# Nanobody mutants against a DUF86 domain-containing protein

Target, a DUF86 domain-containing protein from Oceanospirillales: MTSTTILEATEKLDQFIHVLDDLYWESSQMEHKDILHNLARNLTDELIELHKVSIQDGHFKYEPISEQLRTISPQLAWLGDNLSMVARRTRTFSDAQPMVREIQMLIN

Starting nanobody, numbered sequentially along the chain: QVQLVETGGGLVQPGGSLRLSCTASGFLVRYYFMTWYRQAPGKQRELVAVIGRKGNGSNYTDSVRGRFTISRDNTKNMVYLQMNSLKPEDTAVYYCNVDDDDSWGQGTQVTVSS

All structures and binding outcomes here were computed, and none was measured.

## 1. Gly57Leu and Ser58Val

The Gly57Leu/Ser58Val mutant, set against the starting nanobody, was predicted to be a far weaker binder. Both original CDR2 residues had only grazed the target's Trp25, and the mutant could not be placed reliably on the target. Such light contacts did not explain the loss, though larger side chains may have distorted the loop. The starting nanobody remained the working design.

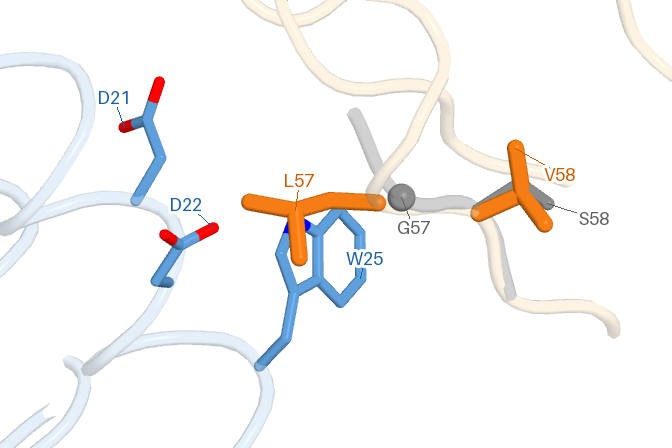
Gly57Leu and Ser58Val laid onto the earlier pose near the target's Asp21, Asp22 and Trp25, with old side chains gray, new ones orange and target residues blue. Only one of the repeated predictions is pictured each time, with dashes for its possible hydrogen bonds; the text goes by what most predictions agree on, which may be fewer bonds.

## 2. Gly52Val and Arg53Tyr

With Gly52Val and Arg53Tyr in place, predicted binding was far worse than for the working design. In CDR2, Gly52 had brushed the target's Trp25, while Arg53 had rested against Ile17 and formed a salt bridge with Asp21. No dependable binding mode emerged, possibly because neutral tyrosine could not replace that charge pair. Both swaps were dropped.

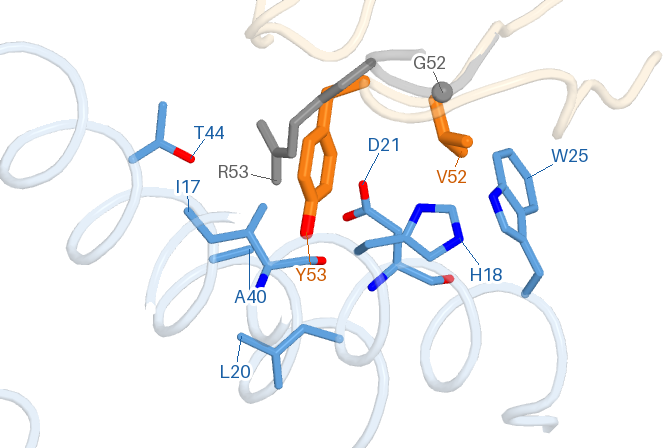
Gly52Val and Arg53Tyr overlaid on the earlier pose, with the target's Ile17, Asp21 and Trp25.

## 3. Gly52Asp and Asp99Glu

Gly52Asp and Asp99Glu, applied together, yielded a tighter predicted binder. Where glycine had hardly reached the target's Trp25, Asp52 packed against it and formed a hydrogen bond to it. Asp52 also lay against the target's Asp21, despite their like charges, and the binder's Asn59 gained packing on Trp25. In CDR3, Asp99 had hydrogen-bonded to the target's His37, whereas Glu99 only skimmed His37 and Arg41.

The firmer hold on Trp25 may have outweighed the repulsion and the lost bond, although neither swap was tested alone. This mutant became the working design.

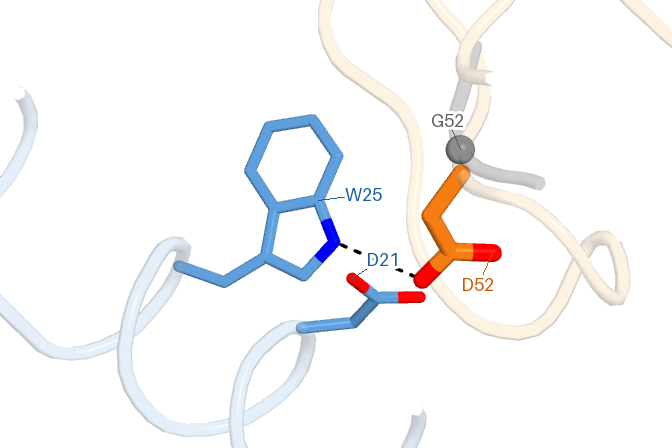
Gly52Asp beside the target's Asp21 and Trp25.

## 4. Tyr32Asp and Phe33Tyr

The Tyr32Asp/Phe33Tyr mutant was predicted to bind much more weakly than the working design. In CDR1, Tyr32 had lightly touched the target's Ile48, and Phe33 had nestled against Asp21, Tyr24 and Trp25. The mutant had no trustworthy pose and was set aside. A charge near isoleucine or a hydroxyl added to the closely packed ring could each have been unfavorable.

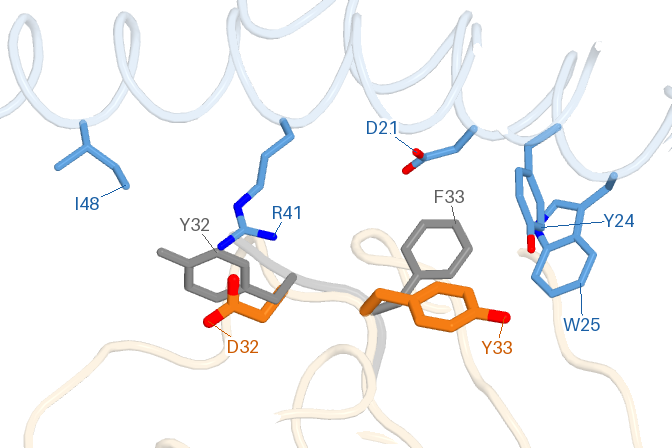
Tyr32Asp and Phe33Tyr on the earlier pose, with the target's Asp21, Tyr24, Trp25 and Ile48.

## 5. Arg53Ile and Lys54Phe

With Arg53Ile and Lys54Phe in place, the target was predicted to be engaged far worse. In the working design, Arg53 lay along the target's Ile17 and paired with Asp21, and Lys54 leaned on His18. The mutant's placement was uncertain. Stripping positive charge from a loop facing an acidic stretch of helix was a plausible cause, and neither swap was kept.

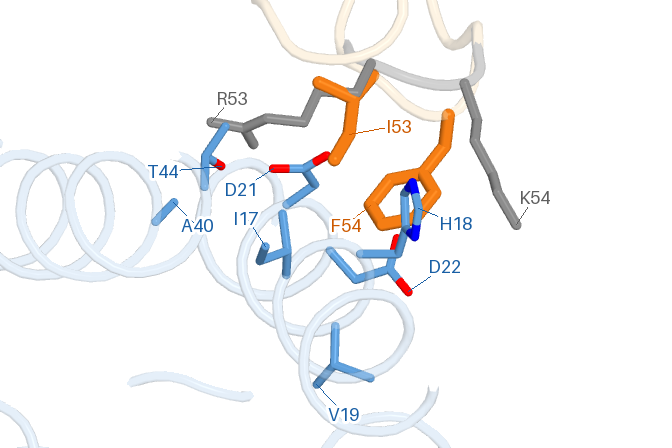
Arg53Ile and Lys54Phe superposed on the earlier pose near the target's Ile17, His18 and Asp21.

## 6. Tyr31Gly and Val50Ala

Tyr31Gly and Val50Ala gave a far looser predicted binder than the working design. Tyr31, in CDR1, had covered the target's Thr44, Leu47, Ile48 and His51 and hydrogen-bonded to His51. Val50, in CDR2, by then made only glancing contact with Trp25. The discarded mutant found no convincing pose, probably more because of the missing tyrosine ring than the trimmed valine.

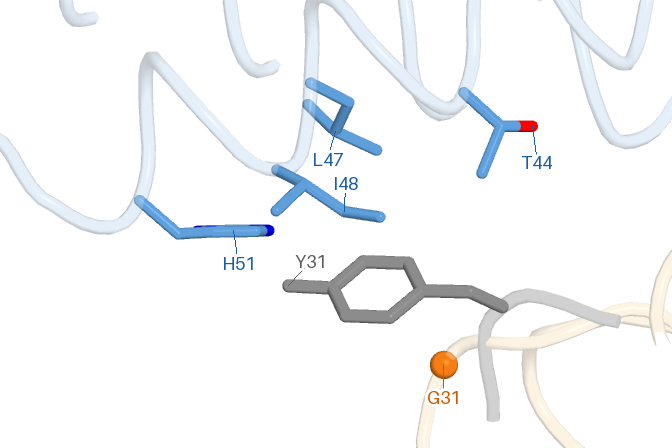
Tyr31Gly with the target's Thr44, Leu47, Ile48 and His51.

## 7. Tyr31Phe and Phe33Ser

The Tyr31Phe/Phe33Ser mutant, set against the working design, was a much weaker predicted binder. Phe31 kept a ring but lacked the hydroxyl that could bond to the target's His51, while Ser33 gave up the ring that had met Asp21, Tyr24 and Trp25. No reliable complex was modelled, and the pair was dropped. Since both changed together, the value of the hydroxyl alone stayed unknown.

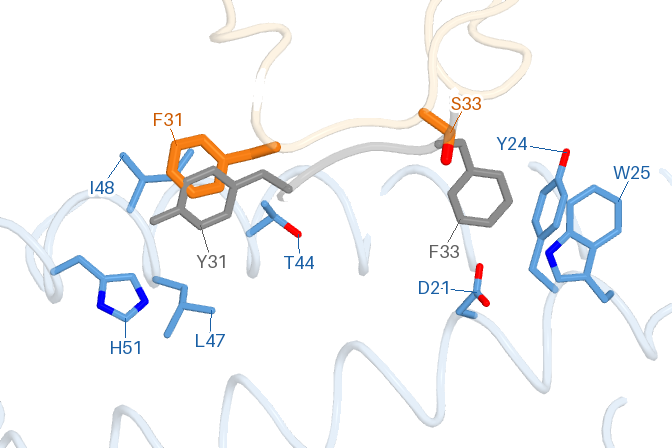
Tyr31Phe and Phe33Ser with the target's Asp21, Tyr24, Trp25, Ile48 and His51.

## 8. Asp52Glu and Lys54Glu

With Asp52Glu and Lys54Glu in place, predicted engagement fell far below that of the working design. Asp52 had fitted against the target's Asp21 and Trp25, and Lys54 against His18. The mutant had no well-defined pose and was not kept. The longer acid at 52 may have upset the hydrogen bond to Trp25, and the charge reversal at 54 may have been repelled by the target's Asp14 and Asp21.

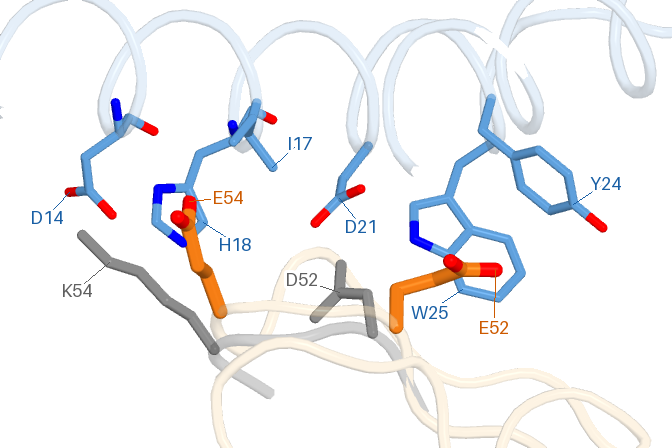
Asp52Glu and Lys54Glu overlaid on the earlier pose, with the target's Asp14, His18, Asp21 and Trp25.

## 9. Phe33Val and Asn59Arg

Phe33Val and Asn59Arg, applied to the working design, greatly loosened predicted binding. Phe33 and CDR2's Asn59 had both pressed on the target's Trp25, with Phe33 also reaching Asp21 and Tyr24. The mutant could not be positioned with confidence. Valine was probably too small to span that aromatic patch, and arginine may have crowded it. Both were dropped.

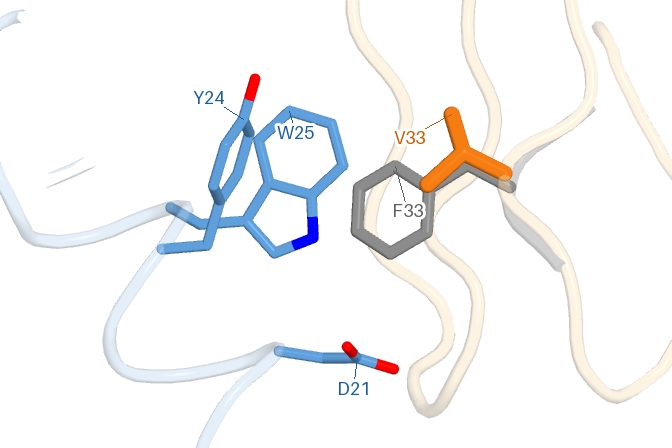
Phe33Val laid onto the earlier pose beside the target's Asp21, Tyr24 and Trp25.

## 10. Tyr31Leu and Asp52Gly

The Tyr31Leu/Asp52Gly mutant was predicted to be a far weaker binder than the working design, which stayed in place. Leucine offered neither Tyr31's flat ring nor its hydrogen bond to the target's His51, and glycine removed the side chain bonded to Trp25. No credible pose resulted. The starting nanobody had been modelled in complex with Gly52, so suspicion fell mainly on Leu31.

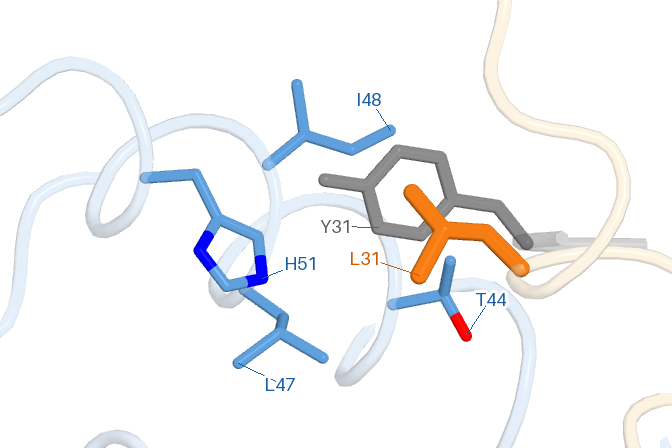
Tyr31Leu with the target's Thr44, Leu47, Ile48 and His51.

## 11. Arg30Met and Tyr31Thr

With Arg30Met and Tyr31Thr in place, the target was predicted to be engaged much less well. Arg30, in CDR1, had only just reached the target's His51, whereas Tyr31 had spread across the surface from Thr44 to His51. The mutant lacked a dependable pose and was discarded. Threonine had a hydroxyl, but was probably too short to stand in for tyrosine.

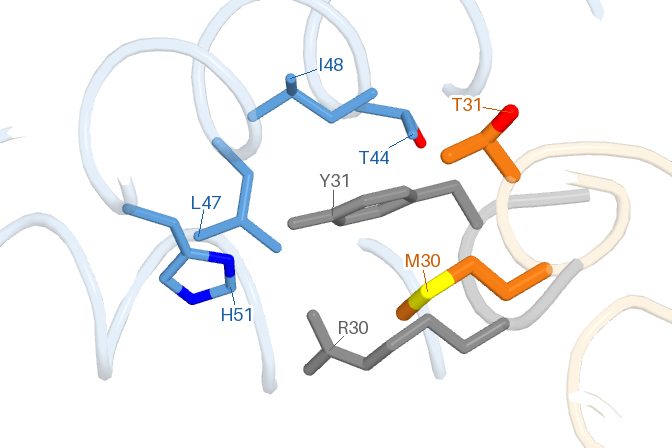
Arg30Met and Tyr31Thr near the target's Thr44, Leu47, Ile48 and His51.

## 12. Arg30Tyr and Lys54Arg

Arg30Tyr and Lys54Arg yielded a tighter predicted binder than the working design. Tyr30 traded a faint contact with the target's His51 for a hydrogen bond to Asp14. Arg54 kept lysine's packing on His18 and formed a salt bridge with Asp14, a pairing that Lys54 had made in the starting nanobody but had since lost. The binder's Glu99 also now hydrogen-bonded to the target's His37.

Arginine's reach and broad charged tip plausibly suited the carboxylate, but both new residues met Asp14, so the credit could not be divided. This mutant became the working design.

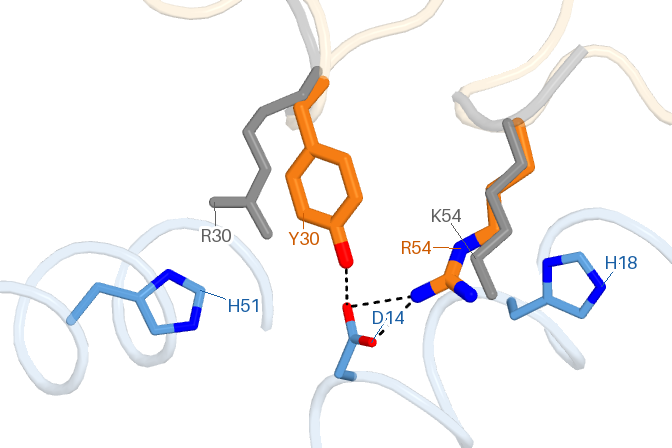
Arg30Tyr and Lys54Arg with the target's Asp14, His18 and His51.

## 13. Arg53Lys and Asn56Pro

The Arg53Lys/Asn56Pro mutant, set against the new working design, was a far weaker predicted binder. Arg53 had paired with the target's Asp21, and Asn56, also in CDR2, had hydrogen-bonded to His18. The mutant's pose was unresolved even though lysine preserved the charge. Arginine's shape may have mattered, or proline may have bent the loop while removing the bond to His18. Neither swap was kept.

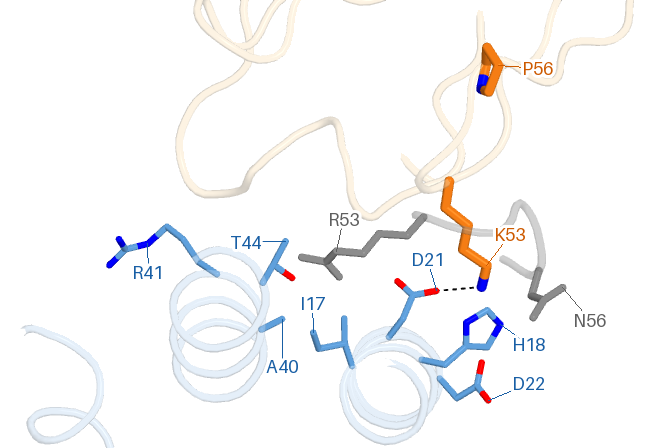
Arg53Lys and Asn56Pro near the target's Ile17, His18 and Asp21.

## 14. Arg53Asn and Glu99Tyr

With Arg53Asn and Glu99Tyr in place, predicted binding was far worse than for the working design. Arg53 had formed a salt bridge with the target's Asp21, and Glu99 another with Arg41 alongside its hydrogen bond to His37. Neutral replacements could form neither charge pair, which may explain why no reliable pose appeared. The pair was dropped.

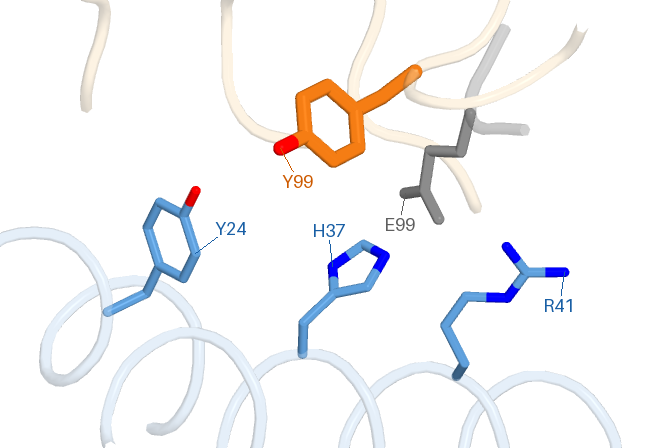
Glu99Tyr superposed on the earlier pose, with the target's Tyr24, His37 and Arg41.

## 15. Tyr31Arg and Gly57Ser

Tyr31Arg and Gly57Ser produced a much looser predicted binder and were not carried forward. Tyr31 had sat on the target's Thr44, Leu47, Ile48 and His51, while Gly57 had skirted Trp25. The mutant could not be placed with any certainty. A flexible, charged arginine probably suited that largely nonpolar patch poorly, though losing the loop glycine could also have contributed.

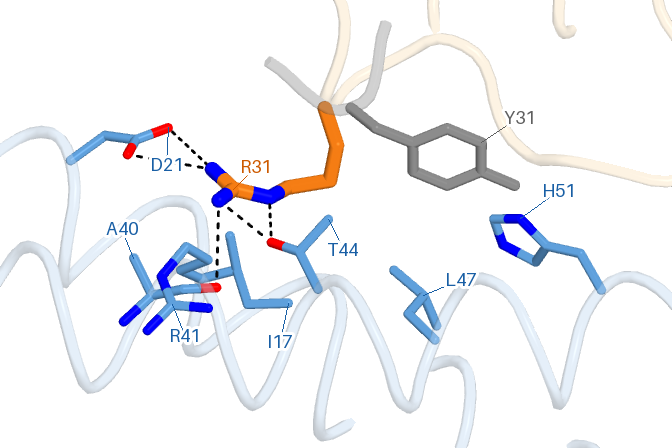
Tyr31Arg with the target's Arg41, Thr44, Leu47 and His51.

## 16. Phe33Tyr and Glu99Trp

The Phe33Tyr/Glu99Trp mutant was predicted to be a far weaker binder than the working design. Tyr33 still packed against the target's Asp21 and Tyr24 and added a hydrogen bond to Asp21, but lost phenylalanine's packing on Trp25. Trp99 lay against Tyr24 and His37, giving up Glu99's hydrogen bond to His37 and salt bridge with Arg41. The binder's Asp52 also parted from the target's Asp21.

The new contacts apparently did not make up for the lost ones, even with the like charges separated. Both swaps were dropped.

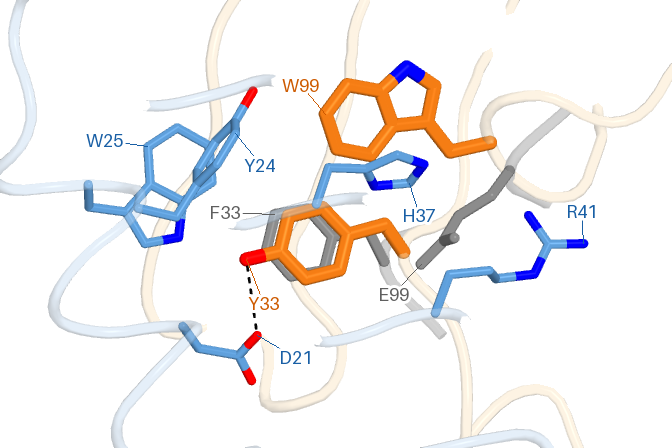
Phe33Tyr and Glu99Trp with the target's Asp21, Tyr24, Trp25, His37 and Arg41.

## 17. Arg53Trp and Asn59Val

With Arg53Trp and Asn59Val in place, the target was predicted to be engaged far less well. Arg53 had contacted the target's Ile17 and Asp21, and Asn59 had rested on Trp25. No convincing complex was modelled, and the mutant was set aside. Like the other replacements at 53, tryptophan lacked the guanidinium group that seemed to suit Asp21.

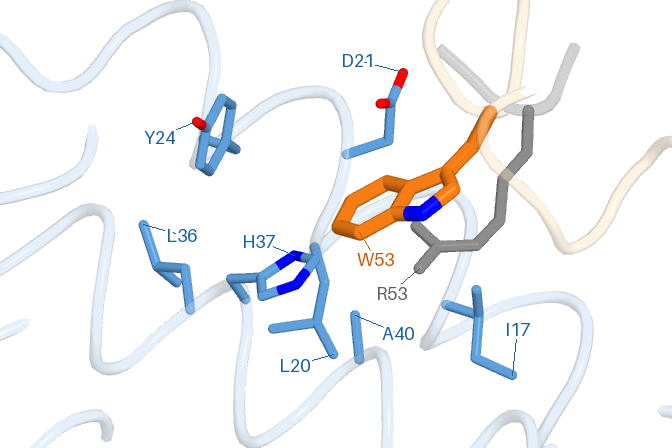
Arg53Trp near the target's Ile17, Leu20, Asp21 and Tyr24.

## 18. Arg54Asn and Ser58Leu

Arg54Asn and Ser58Leu, applied to the working design, yielded a far looser predicted binder. Asn54 still packed on the target's His18 and gained hydrogen bonds to the His18 backbone and to Asp22, but the salt bridge with Asp14 was gone. Leu58 packed on Trp25, which serine had scarcely reached. The charge at 54 may have been worth more than these additions, although leucine could also have strained the loop. Neither swap was kept.

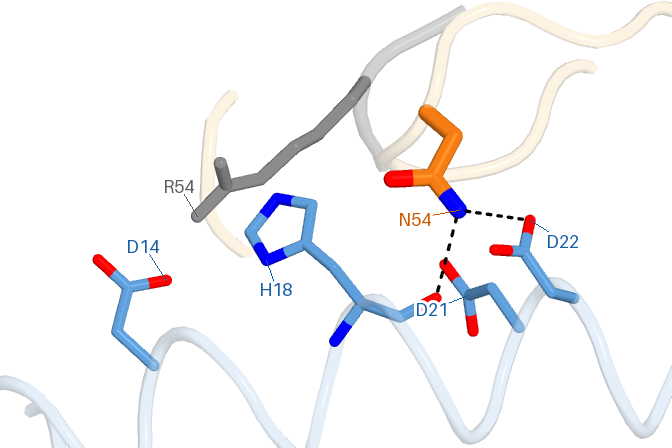
Arg54Asn with the target's Asp14, His18, Asp21 and Asp22.

## The best design and what the predictions favored

The best design was mutant 12, carrying Arg30Tyr, Gly52Asp, Lys54Arg and Asp99Glu. It was predicted to bind far better than the starting nanobody, with a confidently modelled interface.

Final nanobody: QVQLVETGGGLVQPGGSLRLSCTASGFLVYYYFMTWYRQAPGKQRELVAVIDRRGNGSNYTDSVRGRFTISRDNTKNMVYLQMNSLKPEDTAVYYCNVEDDDSWGQGTQVTVSS

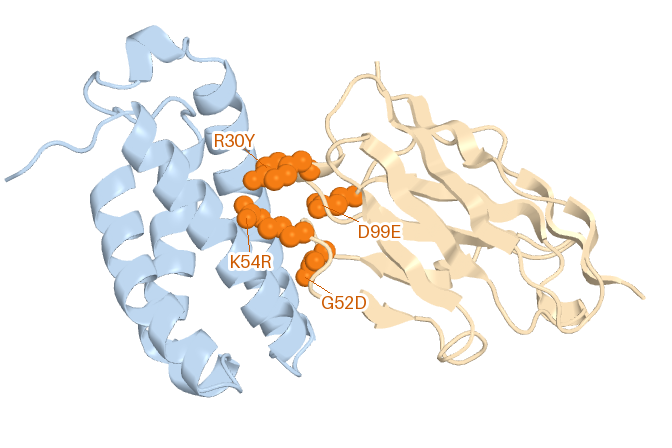
The final complex, with the target pale blue, the binder pale orange and the side chains that differ from the start as orange spheres.

Every mutant carried paired swaps, so preferences at single positions were inferences. In CDR1, the predictions favored aromatic residues: Tyr31 on the target's Thr44, Leu47, Ile48 and His51, Phe33 on Asp21, Tyr24 and Trp25, and Tyr30 hydrogen-bonded to Asp14.

In CDR2, they favored positive charge facing the target's acids, with Arg53 at Asp21 and Arg54 at Asp14. Short polar side chains completed the fit, with the binder's Asp52 and Asn59 at the target's Trp25 and Asn56 at His18. In CDR3, they favored acids, with Glu99 and Asp100 pairing with the target's Arg41 and Glu99 also bonding to His37.

The predictions argued against replacing the binder's Tyr31, Phe33 or Arg53, even with close relatives, and against losing the positive charge at 54. Aromatic residues at 99 and larger residues at 56 to 58 also appeared only in much weaker predicted binders. Extra packing or hydrogen bonds did not rescue the mutants that gave up a salt bridge.